# Tuning a nanobody against Arabidopsis defensin-like protein 242

The target, defensin-like protein 242 from Arabidopsis thaliana: HEEPKVAPTEELMFAPSNQPRYCRSRQVFDGSCTDRGTPRTTCFLDFLGARSASEMPKNCDCTPQPNNKRLCECSVICTDCCVKN

The starting nanobody: QVQLVESGGGLVQAGGSLRLSCAASGRTDSIDIMAWFRRAPGKEREFVAAIIVSSGSTYYTDSVKGRFTISRDHAKNTVSLQMNSLRPEDTAVYYCAAISYDEDTGEFYFSWGQGTRVTVSA

Computed backbone of the complex, before any changes:
Amino acid sequence: HEEPKVAPTEELMFAPSNQPRYCRSRQVFDGSCTDRGTPRTTCFLDFLGARSASEMPKNCDCTPQPNNKRLCECSVICTDCCVKN
Amino acid sequence: QVQLVESGGGLVQAGGSLRLSCAASGRTDSIDIMAWFRRAPGKEREFVAAIIVSSGSTYYTDSVKGRFTISRDHAKNTVSLQMNSLRPEDTAVYYCAAISYDEDTGEFYFSWGQGTRVTVSA
């Protein structure tokens, strides 16, 4: 665990390359981007509920889609988010 | 800094009910989401339920919908999880979390409780 000089005990962004890898992951959900508040919060909660991963999603974006759907895209730890091939 | 203290865990038979509570203290005015997570033996921590402080809107993982209810007492900065129709697979340590969004960095950050153990026997 990196010990940054200015950061508190919460999650830190300035860690060296020994941090877990994050990959972008996209998933479509029913409803609008504001169903759970802001678009970012809506997709954050969607990813929390849809995933069994041990790490929290980060930097979520929401794009409205046709037919009352929303496209959520968040950063998640690359344990099984990326196709091997 | 936010401090979270969970209570209400215990041993209960399958089909039974249990109510967990989480009291928040410290810098509670910046909390955007209060949530419950759980960790079953040998597994990773998983999301259970959340309540959005500003709107009172709730969200649940699929496996608990219809059985668990999250609620919040704004005056006391407490959040509760009412767990009904409990099953052995609900056995876990349950953690309260306070989640804050930092608009400047675009990051959600978490404060965690120490957990309360729930055991559901067959």
């Amino acid at each position: 665990h990196e010990e940054p000089k200015v950061a508190p005990t919460e999650e830190l962004m300035f860690a060296p390359s020994n941090q877990p890898r994050y990959c972008r992951s996209r998933q479509v959900f029913d409803g609008s981007c504001t169903d759970r508040g802001t678009p970012r919060t809506t997709c954050f909660l969607d990813f929390l509920g849809a995933r069994s991963a041990s790490e929290m999603p980060k930097n979520c974006d929401c794009t409205p889609q046709p037919n009352n759907k929303r496209l959520c895209e968040c950063s998640v730890i690359c344990t099984d988010c990326c196709v091997k091939n | 800094q936010v401090q979270l203290v969970e209570s209400g865990g215990g041993l209960v038979q399958a089909g039974g009910s249990l109510r967990l509570s989480c009291a928040a203290s410290g810098r509670t005015d910046s909390i955007d989401i209060m949530a419950w997570f759980r960790r079953a033996p040998g597994k990773e921590r998983e999301f259970v339920a959340a309540i959005i402080v500003s709107s009172g809107s709730t969200y649940y993982t699929d496996s608990v919908k219809g059985r668990f209810t999250i609620s919040r007492d704004h005056a006391k900065n407490t959040v509760s999880l009412q767990m009904n129709s409990l099953r052995p697979e609900d056995t876990a340590v349950y953690y309260c979390a306070a989640i804050s969004y930092d608009e400047d960095t675009g990051e959600f950050y978490f404060s965690w409780g120490q957990g309360t153990r729930v055991t559901v026997s067959a």

The site centers on a target helix that offers hydrophobic F44, L45 and L48, with positively charged R36 and R40 toward one end and M56 in the loop that follows. The nanobody covers it with its three binding loops (CDR1, CDR2 and CDR3) and part of its framework. Numbering runs sequentially along each chain, without an antibody scheme.

Each round mutates the parent sequence, meaning the best design so far. All structures and outcomes here are computed rather than measured, so real binding may differ.

## Round 1: I33→A

With I33→A in CDR1, predicted binding is probably weaker, and the parent sequence stays. The isoleucine rests against target F44, whereas alanine makes no lasting contact. The shorter side chain may leave part of the hydrophobic patch uncovered.

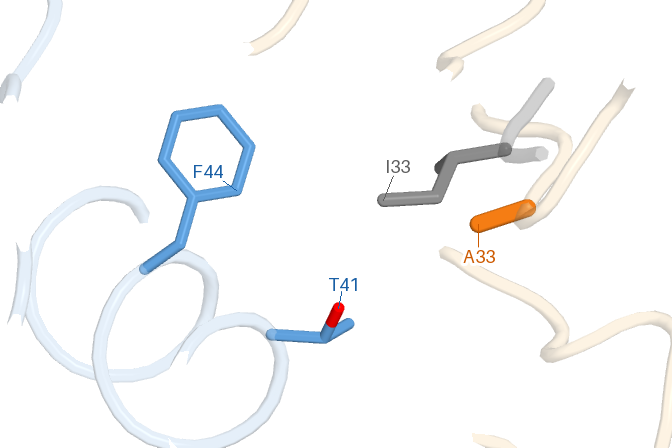
I33→A near target T41 and F44, with the old side chain in gray, the new one in orange and target residues in blue. Dashes in these pictures mark polar contacts in a single prediction; the text goes by what most predictions agree on, which may be fewer bonds.

## Round 2: D32→Y, Y101→E and F110→V

Combining D32→Y in CDR1 with Y101→E and F110→V in CDR3 weakens predicted binding, so none is kept. In the parent, D32 has no stable contact, Y101 hydrogen-bonds to target R40, and F110 lies against target F44 and M56. The mutant cannot be placed reliably on the target, so its contacts offer no explanation.

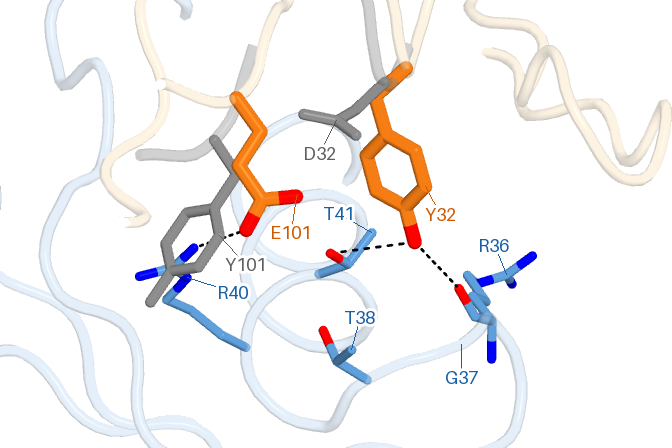
D32→Y and Y101→E beside target R36, R40 and T41.

## Round 3: I99→L, Y101→W and F110→Y

Three CDR3 mutations, I99→L, Y101→W and F110→Y, make predicted binding much stronger. This becomes the parent sequence.

Leucine meets target F44 just as isoleucine does. Tryptophan gives up the hydrogen bond to target R40 but still lies against it, and its broad ring may suit arginine's flat, charged group. Y110 keeps the contacts with target F44 and M56 and adds a hydrogen bond to the backbone of target P57. The nanobody also shifts, and this round alone cannot divide the credit.

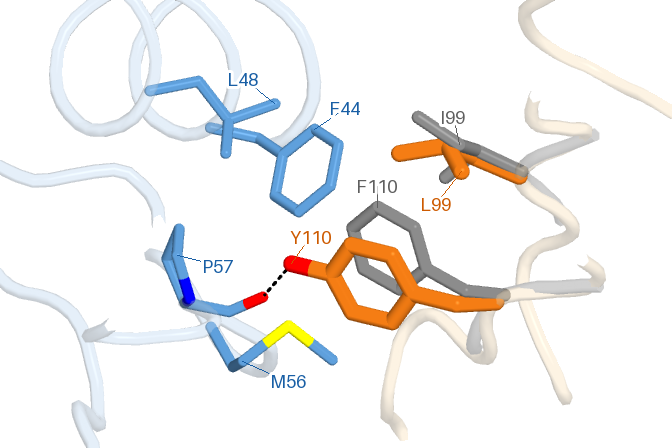
F110→Y and I99→L near target F44, M56 and P57, with the old binder overlaid on the new pose.

## Round 4: L99→F and Y110→F

Predicted binding is much weaker after L99→F and Y110→F in CDR3, and both are dropped. F99 reaches target M56 as well as F44, while F110 keeps M56 but loses F44 and the bond to P57. The nanobody moves, perhaps because a ring at 99 crowds its neighbor, though the missing hydroxyl could also matter.

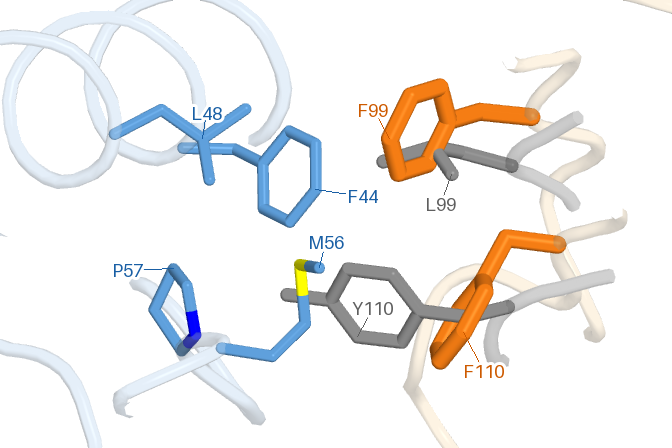
Y110→F and L99→F among target F44, L48, M56 and P57.

## Round 5: A50→V and G106→Y

Pairing A50→V in CDR2 with G106→Y in CDR3 gives weaker predicted binding, leaving the parent in place. Alanine grazes target L45, and valine only skims target F44, L45 and L48. Glycine brushes target K58 and N59, while tyrosine finds no steady partner. The added bulk buys little, and in the shifted pose binder I52 loses target R36 and L45.

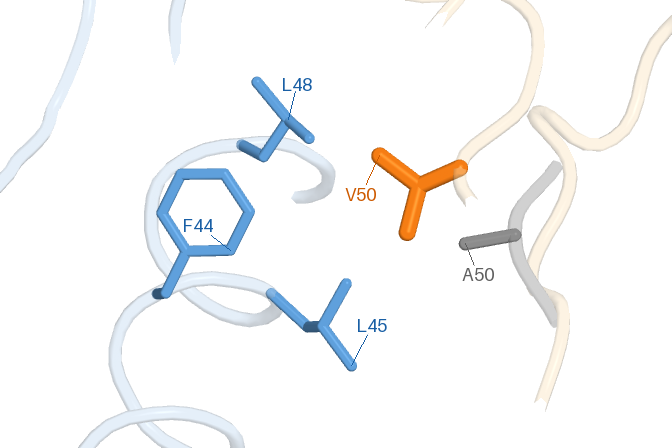
A50→V facing target F44, L45 and L48.

## Round 6: W101→L

On its own, W101→L in CDR3 makes predicted binding much weaker, so tryptophan stays. Where the ring presses against target R40, leucine only brushes R40 and T41. Binder F108 loses its contact with that arginine too, suggesting that the two aromatic rings hold it together.

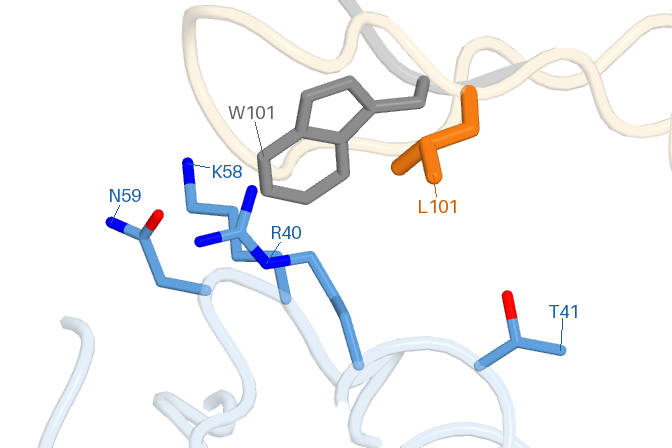
W101→L near target R40, T41, K58 and N59.

## Round 7: I33→A, W101→F and Y110→I

This round joins I33→A in CDR1 to W101→F and Y110→I in CDR3. Predicted binding is much weaker, and the parent is retained. F101 still meets target R40, but positions 33 and 110 both let go of target F44, and the bond to target P57 disappears as the pose changes. Uncovering F44 from two sides may be costly, as may the smaller ring at 101.

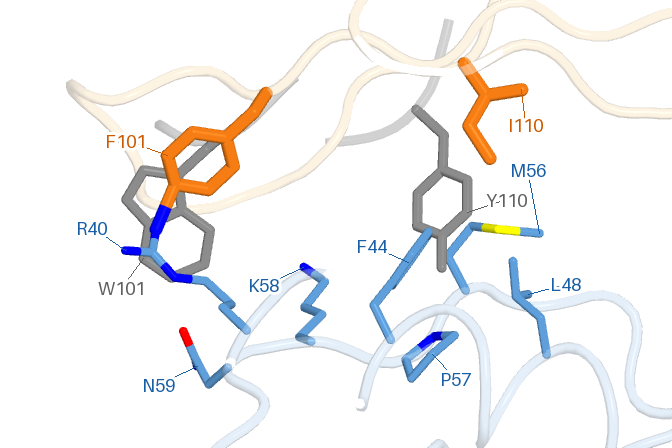
Y110→I and W101→F with target R40, F44, M56 and P57.

## Round 8: W101→Y and F108→W

Changing two CDR3 aromatics, W101→Y and F108→W, leaves predicted binding much weaker, and neither carries forward. Tyrosine hardly reaches target R40. W108 keeps target R40 and F44, but its backbone hydrogen bond moves from target K58 to N59. With the nanobody repositioned, binder I52 also loses target R36. Ring size and placement seem to matter even when both residues remain aromatic.

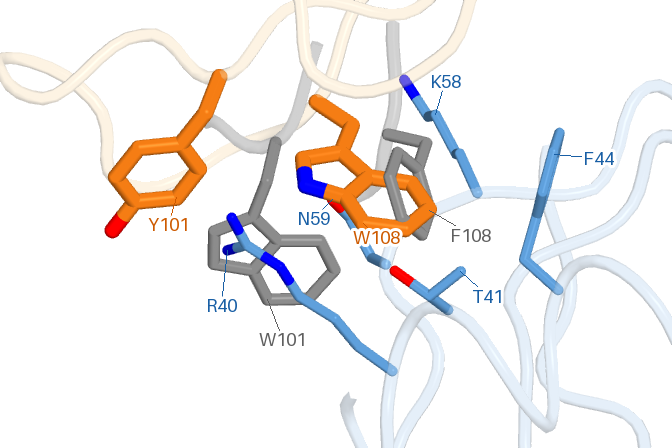
F108→W and W101→Y near target R40, F44, K58 and N59, with the old binder overlaid on the new pose.

## Round 9: G106→D and E107→D

The CDR3 mutations G106→D and E107→D greatly weaken predicted binding and are discarded. D107 preserves the salt bridge to target K58 but lacks glutamate's packing against it, and D106 only grazes target N59. Farther away, binder F37 trades target L48 and A53 for M56. Losing a flexible glycine or shortening its neighbor may reshape the loop and tilt the nanobody.

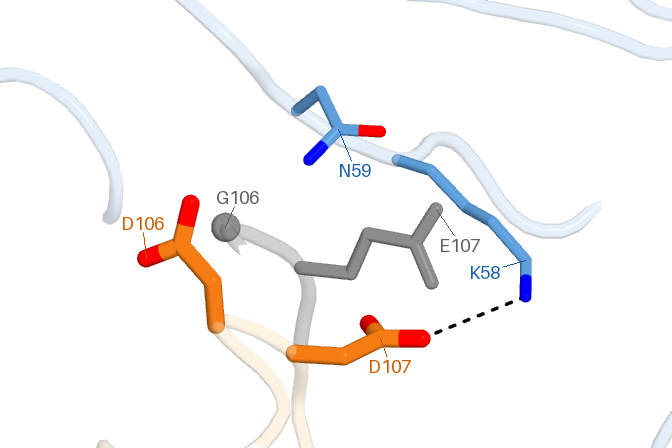
E107→D and G106→D beside target K58 and N59.

## Round 10: E103→D, E107→Y and F108→E

With E103→D, E107→Y and F108→E in CDR3, predicted binding is much weaker, so the parent stands. Position 103, previously unengaged, gains a salt bridge to target R40. Position 107 abandons its bridge to target K58 for target P8, E10 and E11.

E108 touches target K58 but loses phenylalanine's backbone hydrogen bond to it, along with the packing on target R40 and F44. The new contacts apparently cannot replace these in the altered pose.

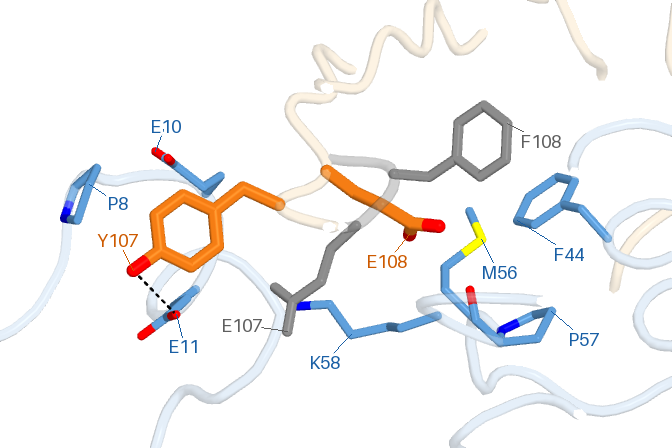
F108→E and E107→Y with target P8, E10, E11, F44 and K58.

## Round 11: E107→Q and F108→D

E107→Q and F108→D in CDR3 yield much weaker predicted binding and are set aside. Glutamine loses the salt bridge to target K58. Aspartate forms one with target R40 and bonds to the backbone of target N59, but leaves target F44 as the nanobody moves. Pairing charges looks like a poor substitute for a ring that covers both arginine and phenylalanine, although the change at 107 may share the blame.

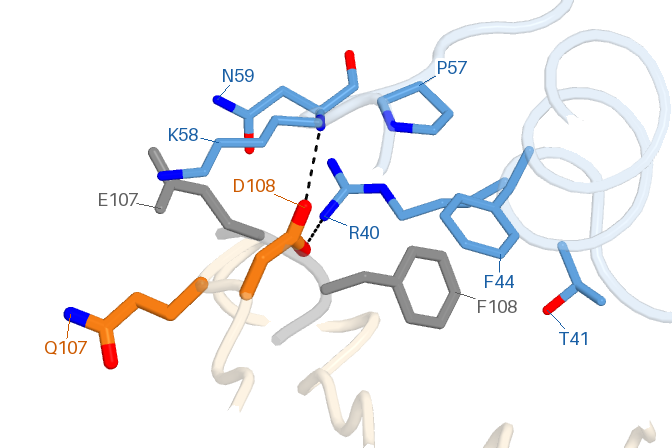
F108→D and E107→Q near target R40, F44, K58 and N59.

## Round 12: Y59→E and L99→I

Predicted binding is slightly stronger with Y59→E in CDR2 and L99→I in CDR3, and both enter the parent sequence. Glutamate keeps tyrosine's contacts with target L45 and G49 while turning the contact with target R36 into a salt bridge. Binder S55 and S57 also engage that arginine. Position 99, back to its starting isoleucine, still meets target F44. The charge pair is a plausible source of the gain, but it is not tested alone.

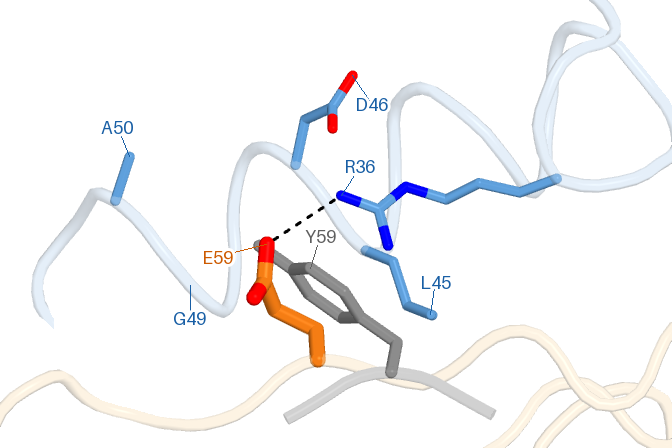
Y59→E beside target R36, L45 and G49.

## Round 13: W101→Q

The single CDR3 mutation W101→Q weakens predicted binding and is not kept. Glutamine still lies against target R40, so contact alone is apparently not enough, and tryptophan's wide aromatic face probably fits better. Elsewhere, binder A50 and E59 both lose target L45.

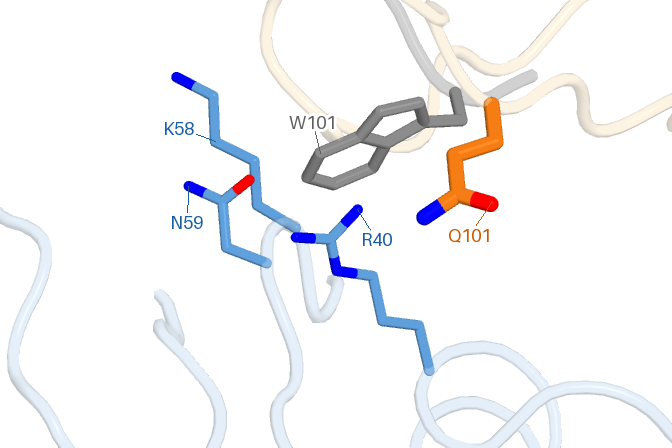
W101→Q with target R40, K58 and N59.

## Round 14: Y110→V

Y110→V in CDR3 makes predicted binding slightly stronger, giving a new parent sequence. Valine keeps target M56 but gives up target F44 and the hydrogen bond to P57, so that bond appears dispensable here. Meanwhile, binder F37 gains target M56, and binder S57 hydrogen-bonds to target R36. The smaller side chain may let the interface settle, though the contacts give no clear cause.

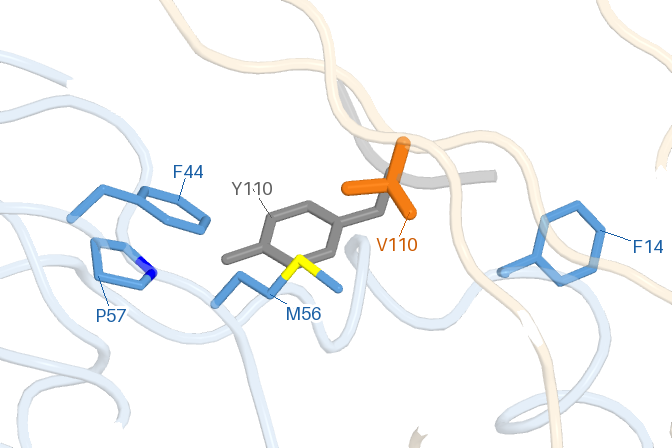
Y110→V near target F14, F44, M56 and P57.

## The resulting design

The best design overall: QVQLVESGGGLVQAGGSLRLSCAASGRTDSIDIMAWFRRAPGKEREFVAAIIVSSGSTEYTDSVKGRFTISRDHAKNTVSLQMNSLRPEDTAVYYCAAISWDEDTGEFYVSWGQGTRVTVSA

It differs from the start by Y59→E, Y101→W and F110→V, and its predicted binding is much stronger, with a confidently modelled interface.

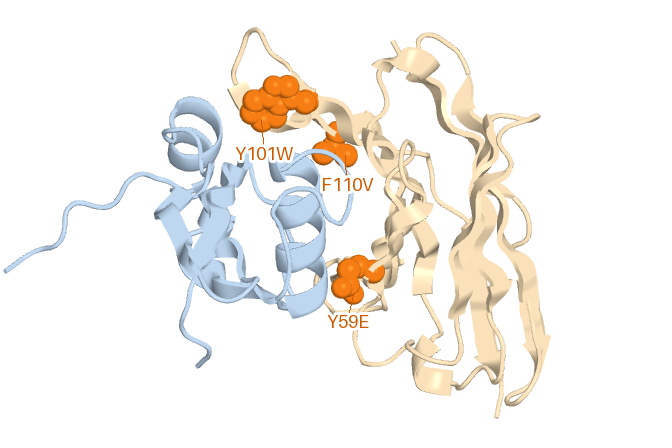
The whole complex, with the target in pale blue, the binder in pale orange and the side chains that differ from the start as orange spheres.

## What this target wants

The predictions favor aromatic cover for target R40. Tryptophan at binder position 101 has the clearest support, since replacing it alone with leucine or glutamine weakens predicted binding. Binder F108 spans target R40 and F44 and pairs with the backbone of target K58, though it is only ever changed alongside other residues.

They also favor hydrophobic side chains over the helix and its following loop: binder I33 and I99 on target F44, binder I52 on target L45, and binder F47 on target L48. Around target M56, a compact valine at binder position 110 suffices alongside framework F37 and W112. At the edge, target R36 appears suited to polar partners, namely binder E59, S55 and S57.

The modelled outcomes argue against shrinking binder W101 and, less certainly, I33. Judging from combined mutations, they also disfavor acids at 108, a ring at 99, extra bulk at 50 and changes to G106 or E107. A new salt bridge looks most useful when the packing around it survives.